# Minibinder variants against an Enterococcus HNH motif protein

The target is an HNH endonuclease signature motif containing protein from Enterococcus, possibly one domain of it.

Target sequence: MRYNKDNIRYARFYASSQWKKLRRTKLADQPLCEECLRNGKITSATIVHHKTEVKEDWDKRLDYDTLESICQSCHNKEHKKVYNRKRL

Starting binder sequence: QLSAGEYERLYKEAFERLRRTAEENGFDMDEKGVARAMRSRLARDPAKAVRSLRRYTREIRRLAQ

Computed backbone of the complex, before any changes:
């Protein structure tokens, strides 16, 4: 298992009450998958992610406008693509 | 202040309008998934649940332009 300061920072953030409250607020306001909606599909969202990665702009990690509600399928596609390209 | 029964009626009307608007504009709707998500919101905040359905109906119309 790899261990470093950046992994701890992000893990603490995503476990924080501030993040959990913000995620809950975003899902309550935008309960539909925004990616699916842009593609003419109406599905429920279960995940909130940052449109700009937190490591790219730490100061905006709690900025509501950086958040997007997505469904598990869209989330899996993005993470599977990154994983399959292996560390790129 | 509206009763729970009145909000239930408004919710049903708003959901049907969303479904019809989606169909008319060629949007593919996961009706069961959306119904589950909105029903949970209805239980917590009925007025907001109805407003959200109405907002999405407007958004579909905007995207279809």
């Amino acid at each position: 298992m790899r261990y470093n300061k950046d992994n701890i920072r992000y893990a603490r953030f995503y476990a924080s009450s501030q993040w959990k409250k913000l995620r809950r607020t975003k899902l309550a306001d935008q309960p539909l998958c925004e990616e699916c909606l842009r593609n003419g599909k109406i599905t429920s969202a279960t995940i909130v992610h940052h449109k700009t990665e937190v490591k790219e702009d730490w100061d905006k990690r709690l900025d509501y406008d950086t958040l997007e509600s997505i469904c598990q399928s869209c989330h899996n596609k993005e993470h599977k693509k990154v994983y399959n390209r292996k560390r790129l | 202040q509206l009763s729970a029964g009145e909000y239930e009626r408004l919710y049903k009307e708003a959901f049907e309008r969303l479904r019809r608007t989606a169909e008319e504009n060629g949007f593919d709707m996961d009706e069961k998934g959306v119904a589950r998500a909105m029903r949970s919101r209805l239980a917590r905040d009925p007025a907001k649940a109805v407003r959200s359905l109405r907002r999405y109906t407007r958004e579909i119309r905007r995207l279809a332009q």

All structures and binding outcomes here are predictions from a modeled interface, not measurements.

## Candidate 1: F27E

In the starting design, binder loop residue Phe27 rests against target Leu37, Gly40 and Ile42. With F27E, predicted binding is sharply reduced. No reliable pose emerges, probably because a charged carboxylate suits this nonpolar patch poorly.

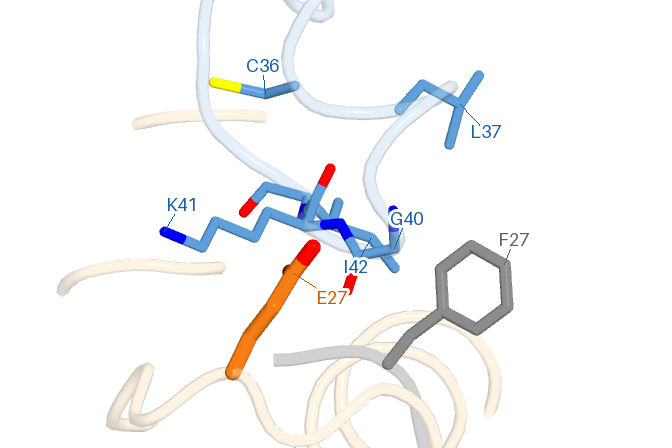
F27E on the earlier design's pose, with the old side chain gray, the new one orange, and target Cys36, Leu37, Gly40, Lys41 and Ile42 blue. Throughout, dashed lines are the polar contacts of just the one model drawn; a bond that most other predictions lack is treated as absent in the text.

## Candidate 2: V34Y and R41S

Both mutations lie in binder helix 2, where Val34 contacts target Leu32, Ile42 and Thr43, and Arg41 hydrogen-bonds to the target backbone at Leu27 and Ala28. The pair is predicted to impair binding severely, and the complex cannot be modeled with confidence. Crowding by tyrosine or loss of the arginine's hydrogen bonds could be responsible.

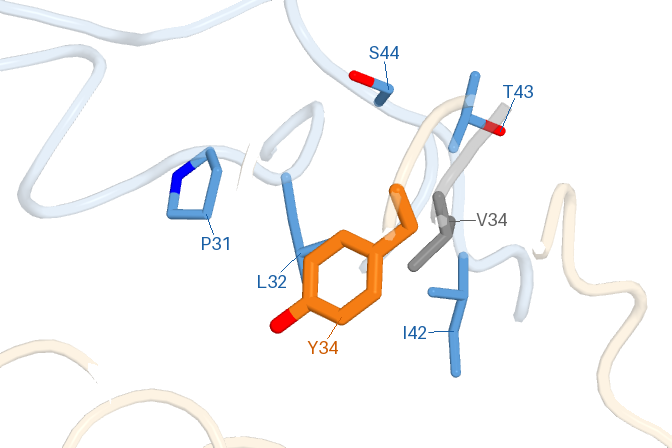
V34Y beside target Pro31, Leu32, Ile42, Thr43 and Ser44.

## Candidate 3: K48R

Lys48, in binder helix 3, forms a salt bridge with target Asp29. K48R leaves predicted binding essentially unchanged and is not carried forward. Arginine keeps the bridge and also touches target Ala28, suggesting that either cation serves. Elsewhere, binder Met38 reaches target Pro31, and binder Tyr56 hydrogen-bonds to the backbone of target Leu32.

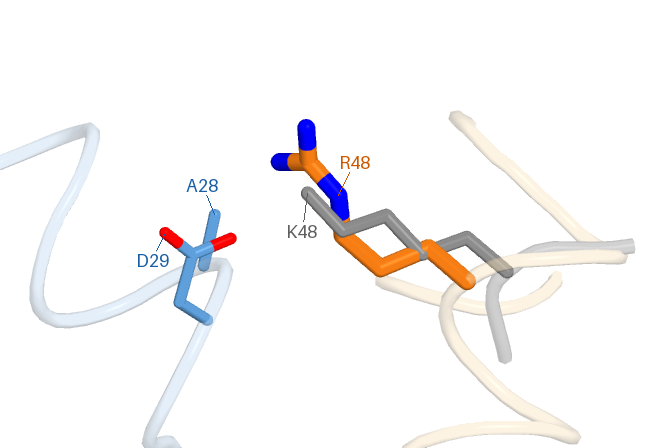
K48R beside target Ala28 and Asp29.

## Candidate 4: D30G

Binder loop residue Asp30 pairs its backbone with that of target Ile42 and lies against target Thr43. Predicted binding is greatly reduced by D30G, and the binder's placement becomes uncertain. Glycine can form the same backbone hydrogen bond, so added flexibility or lost side-chain packing is the likelier cause.

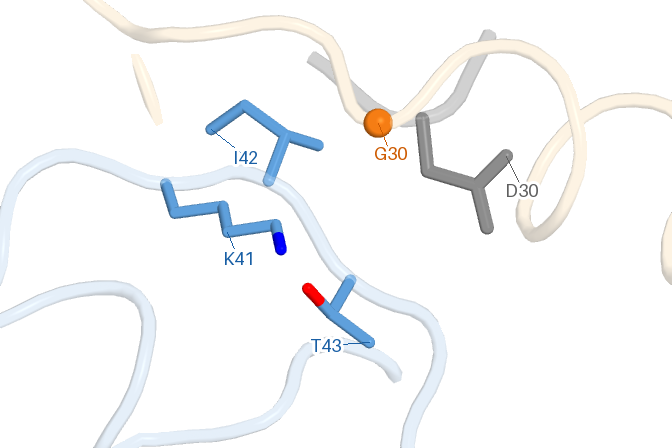
D30G with target Lys41, Ile42 and Thr43.

## Candidate 5: Y56M

Tyr56, in binder helix 3, hydrogen-bonds to target Gln30 and lies across target Gln30, Pro31 and Leu32. After Y56M, predicted binding is about the same, and the starting design remains the running best. Methionine retains only the Leu32 contact, which suggests that nonpolar packing matters more here than the hydroxyl.

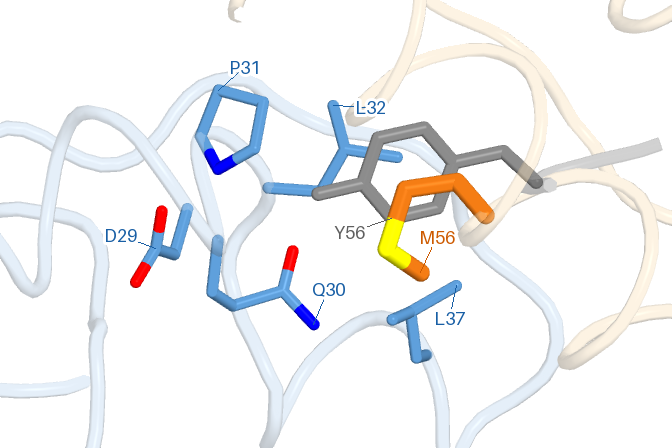
Y56M with target Asp29, Gln30, Pro31, Leu32 and Leu37.

## Candidate 6: V34F

This mutation puts an aromatic ring where binder Val34 meets target Leu32, Ile42 and Thr43. It is predicted to impair binding strongly. No dependable pose results, plausibly because the ring is too large for the space valine fills.

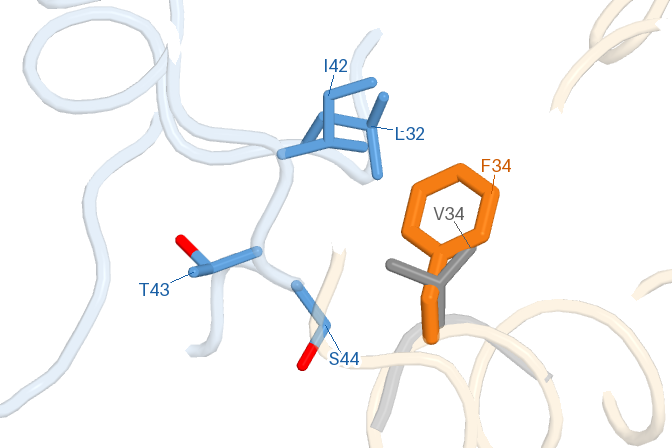
V34F on the earlier design's pose, near target Leu32, Ile42, Thr43 and Ser44.

## Candidate 7: V34L

V34L adds one carbon to the binder side chain facing target Leu32, Ile42 and Thr43. Predicted binding is reduced. Leucine contacts only Leu32, and binder Tyr56 loses its hydrogen bond to target Gln30. The site appears to favor valine's compact shape over hydrophobicity alone.

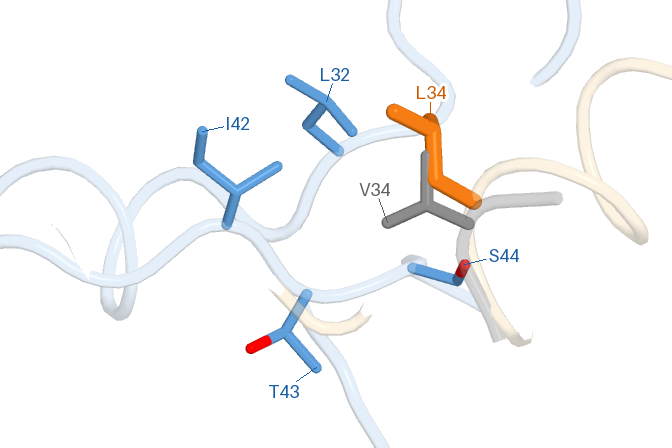
V34L near target Leu32, Ile42, Thr43 and Ser44.

## Candidate 8: Y11F

Y11F removes the hydroxyl from Tyr11, a residue in binder helix 1 with no persistent target contact. Predicted binding is improved, and this candidate becomes the running best.

Phe11 also stays off the interface. However, binder Met38 now meets target Pro31, while binder Tyr56 gains contact with target Leu37 and a hydrogen bond to the backbone of target Leu32. Altered packing within the binder may be responsible. Two of these contacts also appear with K48R without benefit, so they do not fully explain the gain.

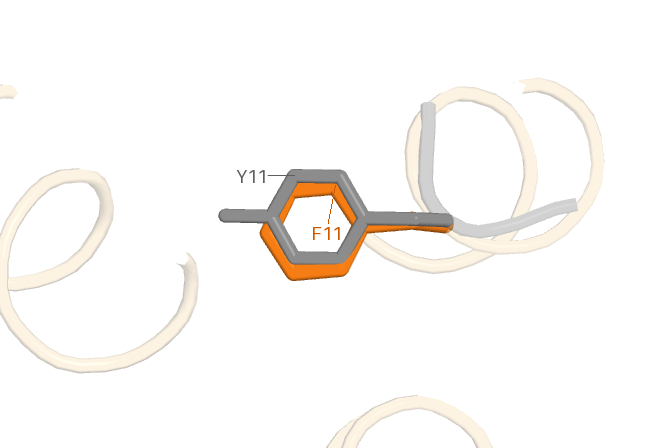
Y11F, with no target residue close enough to be drawn.

## Candidate 9: V34N and R55N

Binder Val34 sits against target Leu32, Ile42 and Thr43, while Arg55 in binder helix 3 hydrogen-bonds to target Gln30 and the backbone of target Asp29. With asparagine at both positions, predicted binding is greatly reduced, and no trustworthy pose is found. Asparagine may be too polar for the first site and too short for the second, but the effects cannot be separated.

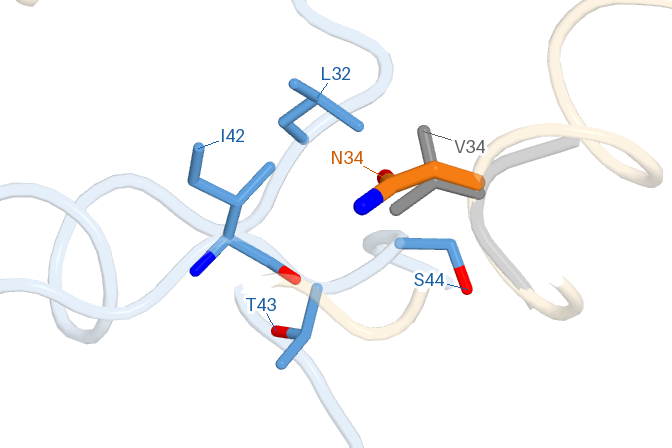
V34N on the earlier design's pose, beside target Leu32, Ile42, Thr43 and Ser44.

## Candidate 10: F27M

F27M substitutes a flexible thioether for the binder ring that covers target Leu37, Gly40 and Ile42. Predicted binding is effectively unchanged, so the running best keeps Phe27. Methionine loses the Leu37 contact but holds the other two, apparently adapting well enough to replace the ring.

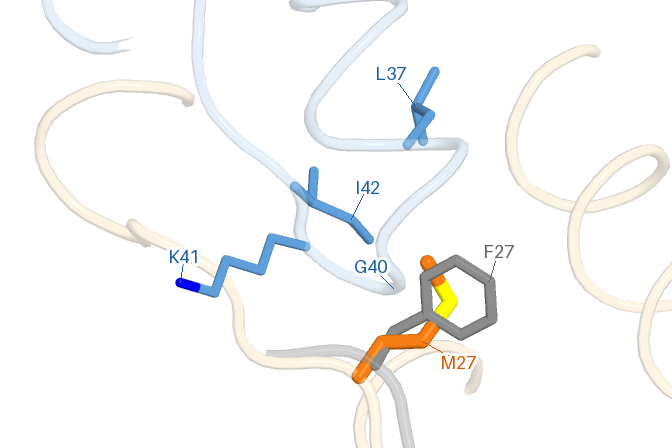
F27M with target Leu37, Gly40, Lys41 and Ile42.

## Candidate 11: F27D

Here aspartate replaces binder Phe27 next to target Leu37, Gly40 and Ile42. The mutation is predicted to impair binding severely, leaving no well-defined complex. As with glutamate, the likely cost is placing a charge against a nonpolar surface.

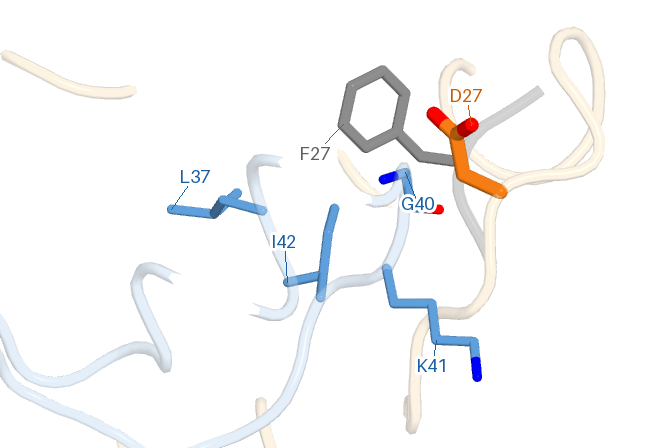
F27D on the earlier design's pose, with target Leu37, Gly40, Lys41 and Ile42.

## Candidate 12: F27L

F27L offers target Leu37, Gly40 and Ile42 a branched aliphatic group in place of the binder's ring. Predicted binding is sharply reduced. The leucine keeps the Gly40 and Ile42 contacts, and binder Asp28 now touches target Lys41. Binder Arg41 and Tyr56 lose their hydrogen bonds to the target backbone at Leu27 and Leu32, respectively, and Tyr56 leaves target Leu37. Since methionine is tolerated with the same direct contacts, leucine's branching may shift how the binder sits.

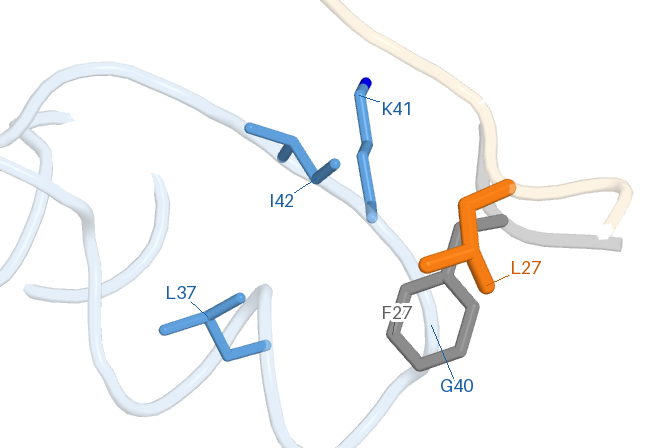
F27L beside target Leu37, Gly40, Lys41 and Ile42.

## Candidate 13: F27A

F27A trims binder Phe27, which spans target Leu37, Gly40 and Ile42, to a methyl group. This is predicted to impair binding.

Alanine only grazes target Gly40. Hydrogen bonds from binder Asp28, Arg41 and Arg55 to the target backbone at Gly40, Leu27 and Asp29, respectively, disappear. Meanwhile, binder Leu18, Asp28 and Arg41 gain contacts with target Ile42, Lys41 and Asp29, respectively. This repacking may partly offset the missing ring, which could explain why alanine costs less than leucine.

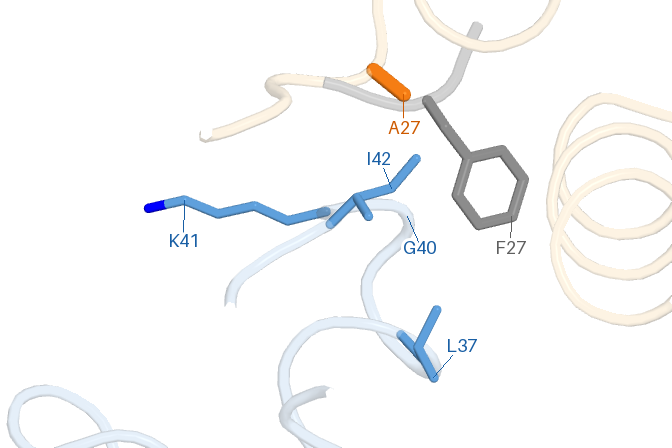
F27A near target Leu37, Gly40, Lys41 and Ile42.

## Candidate 14: K32A and I60V

Lys32 in binder helix 2 makes no lasting target contact, whereas Ile60 in binder helix 3 leans on target Ile42. With K32A and I60V together, predicted binding is improved, and both join Y11F in the running best.

Ala32 remains off the interface, Val60 only brushes target Leu37 and Ile42, and binder Arg41 loses its hydrogen bond to the backbone of target Leu27. These contacts do not explain the gain. Alanine may stabilize its helix or valine may ease crowding, but neither mutation is tested alone.

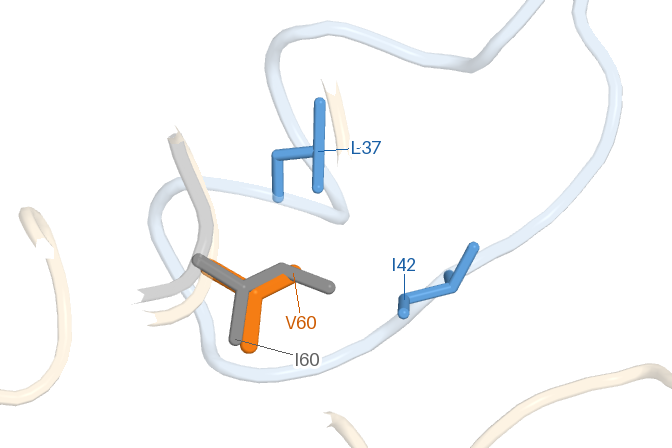
I60V beside target Leu37 and Ile42.

## Candidate 15: F27E and G33L

Binder Phe27 covers target Leu37, Gly40 and Ile42, and Gly33 in binder helix 2 lightly touches target Ser44. Combining F27E with G33L greatly reduces predicted binding and gives no credible pose. F27E alone has a similar effect on the starting design, so it may suffice here, and the effect of G33L is unknown.

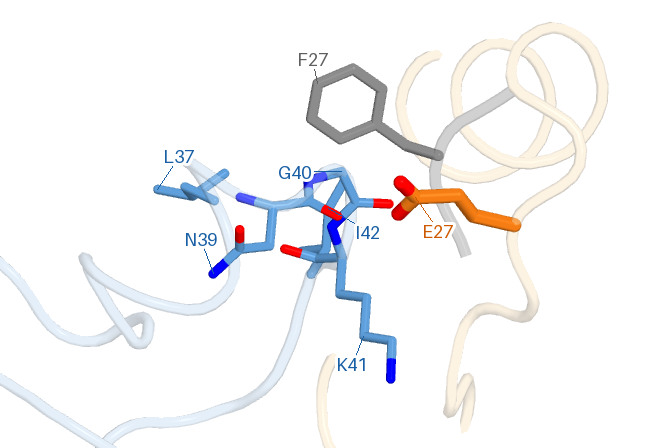
F27E on the earlier design's pose, near target Leu37, Asn39, Gly40, Lys41 and Ile42.

## Candidate 16: Y56W and L63F

Both mutations enlarge side chains in binder helix 3. Tyr56 contacts target Pro31, Leu32 and Leu37 and hydrogen-bonds to target Gln30 and the Leu32 backbone, while binder Leu63 meets target Leu37. The pair is predicted to impair binding strongly.

Trp56 touches target Gln30, Leu32, Glu34 and Leu37 but makes neither hydrogen bond. Phe63 reaches target Leu37 and Arg38, and binder Val60 settles against target Ile42. Because Y56M is tolerated in the starting design without hydrogen bonds, excess bulk seems the likelier cause, though it cannot be assigned to either position.

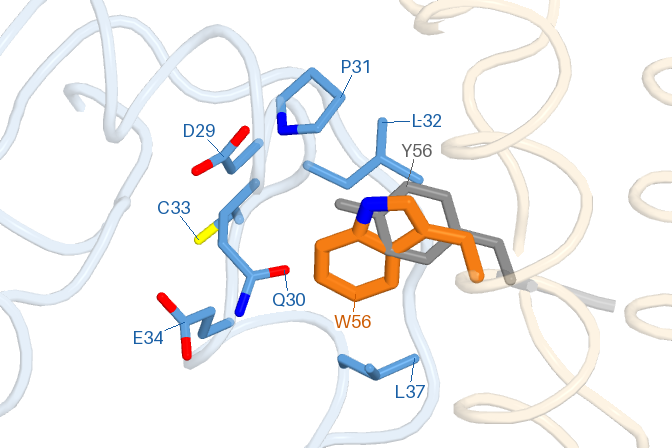
Y56W with target Asp29, Gln30, Pro31, Leu32, Cys33, Glu34 and Leu37.

## Final design and target preferences

The best design overall is candidate 14, carrying Y11F, K32A and I60V. Its predicted binding is greatly improved over the start, and its interface is modeled with confidence.

Final binder sequence: QLSAGEYERLFKEAFERLRRTAEENGFDMDEAGVARAMRSRLARDPAKAVRSLRRYTREVRRLAQ

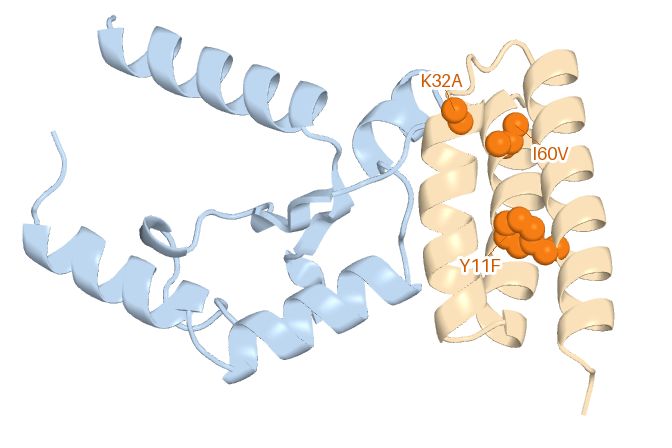
The final complex, with the target pale blue, the binder pale orange and side chains that differ from the start as orange spheres.

The predictions favor a binder that closely fits the nonpolar surface formed by target Pro31, Leu32, Leu37 and Ile42. On the binder, this means phenylalanine or methionine at position 27, compact valine at 34, and tyrosine at 56, where methionine is also tolerated. Binder Met29, Met38 and Leu63 complete the packing.

Polar contacts border this surface. Binder Asp28 and Asp30 pair with the target backbone along Gly40 and Ile42, binder Arg55 hydrogen-bonds to target Asp29 and Gln30, and lysine or arginine at binder position 48 forms a salt bridge with target Asp29.

The predictions disfavor acidic residues, leucine or alanine at binder position 27, glycine at 30, larger side chains at 34, and joint enlargement of 56 and 63. They favor keeping the central contacts intact while making modest changes at the edge of the interface or away from it.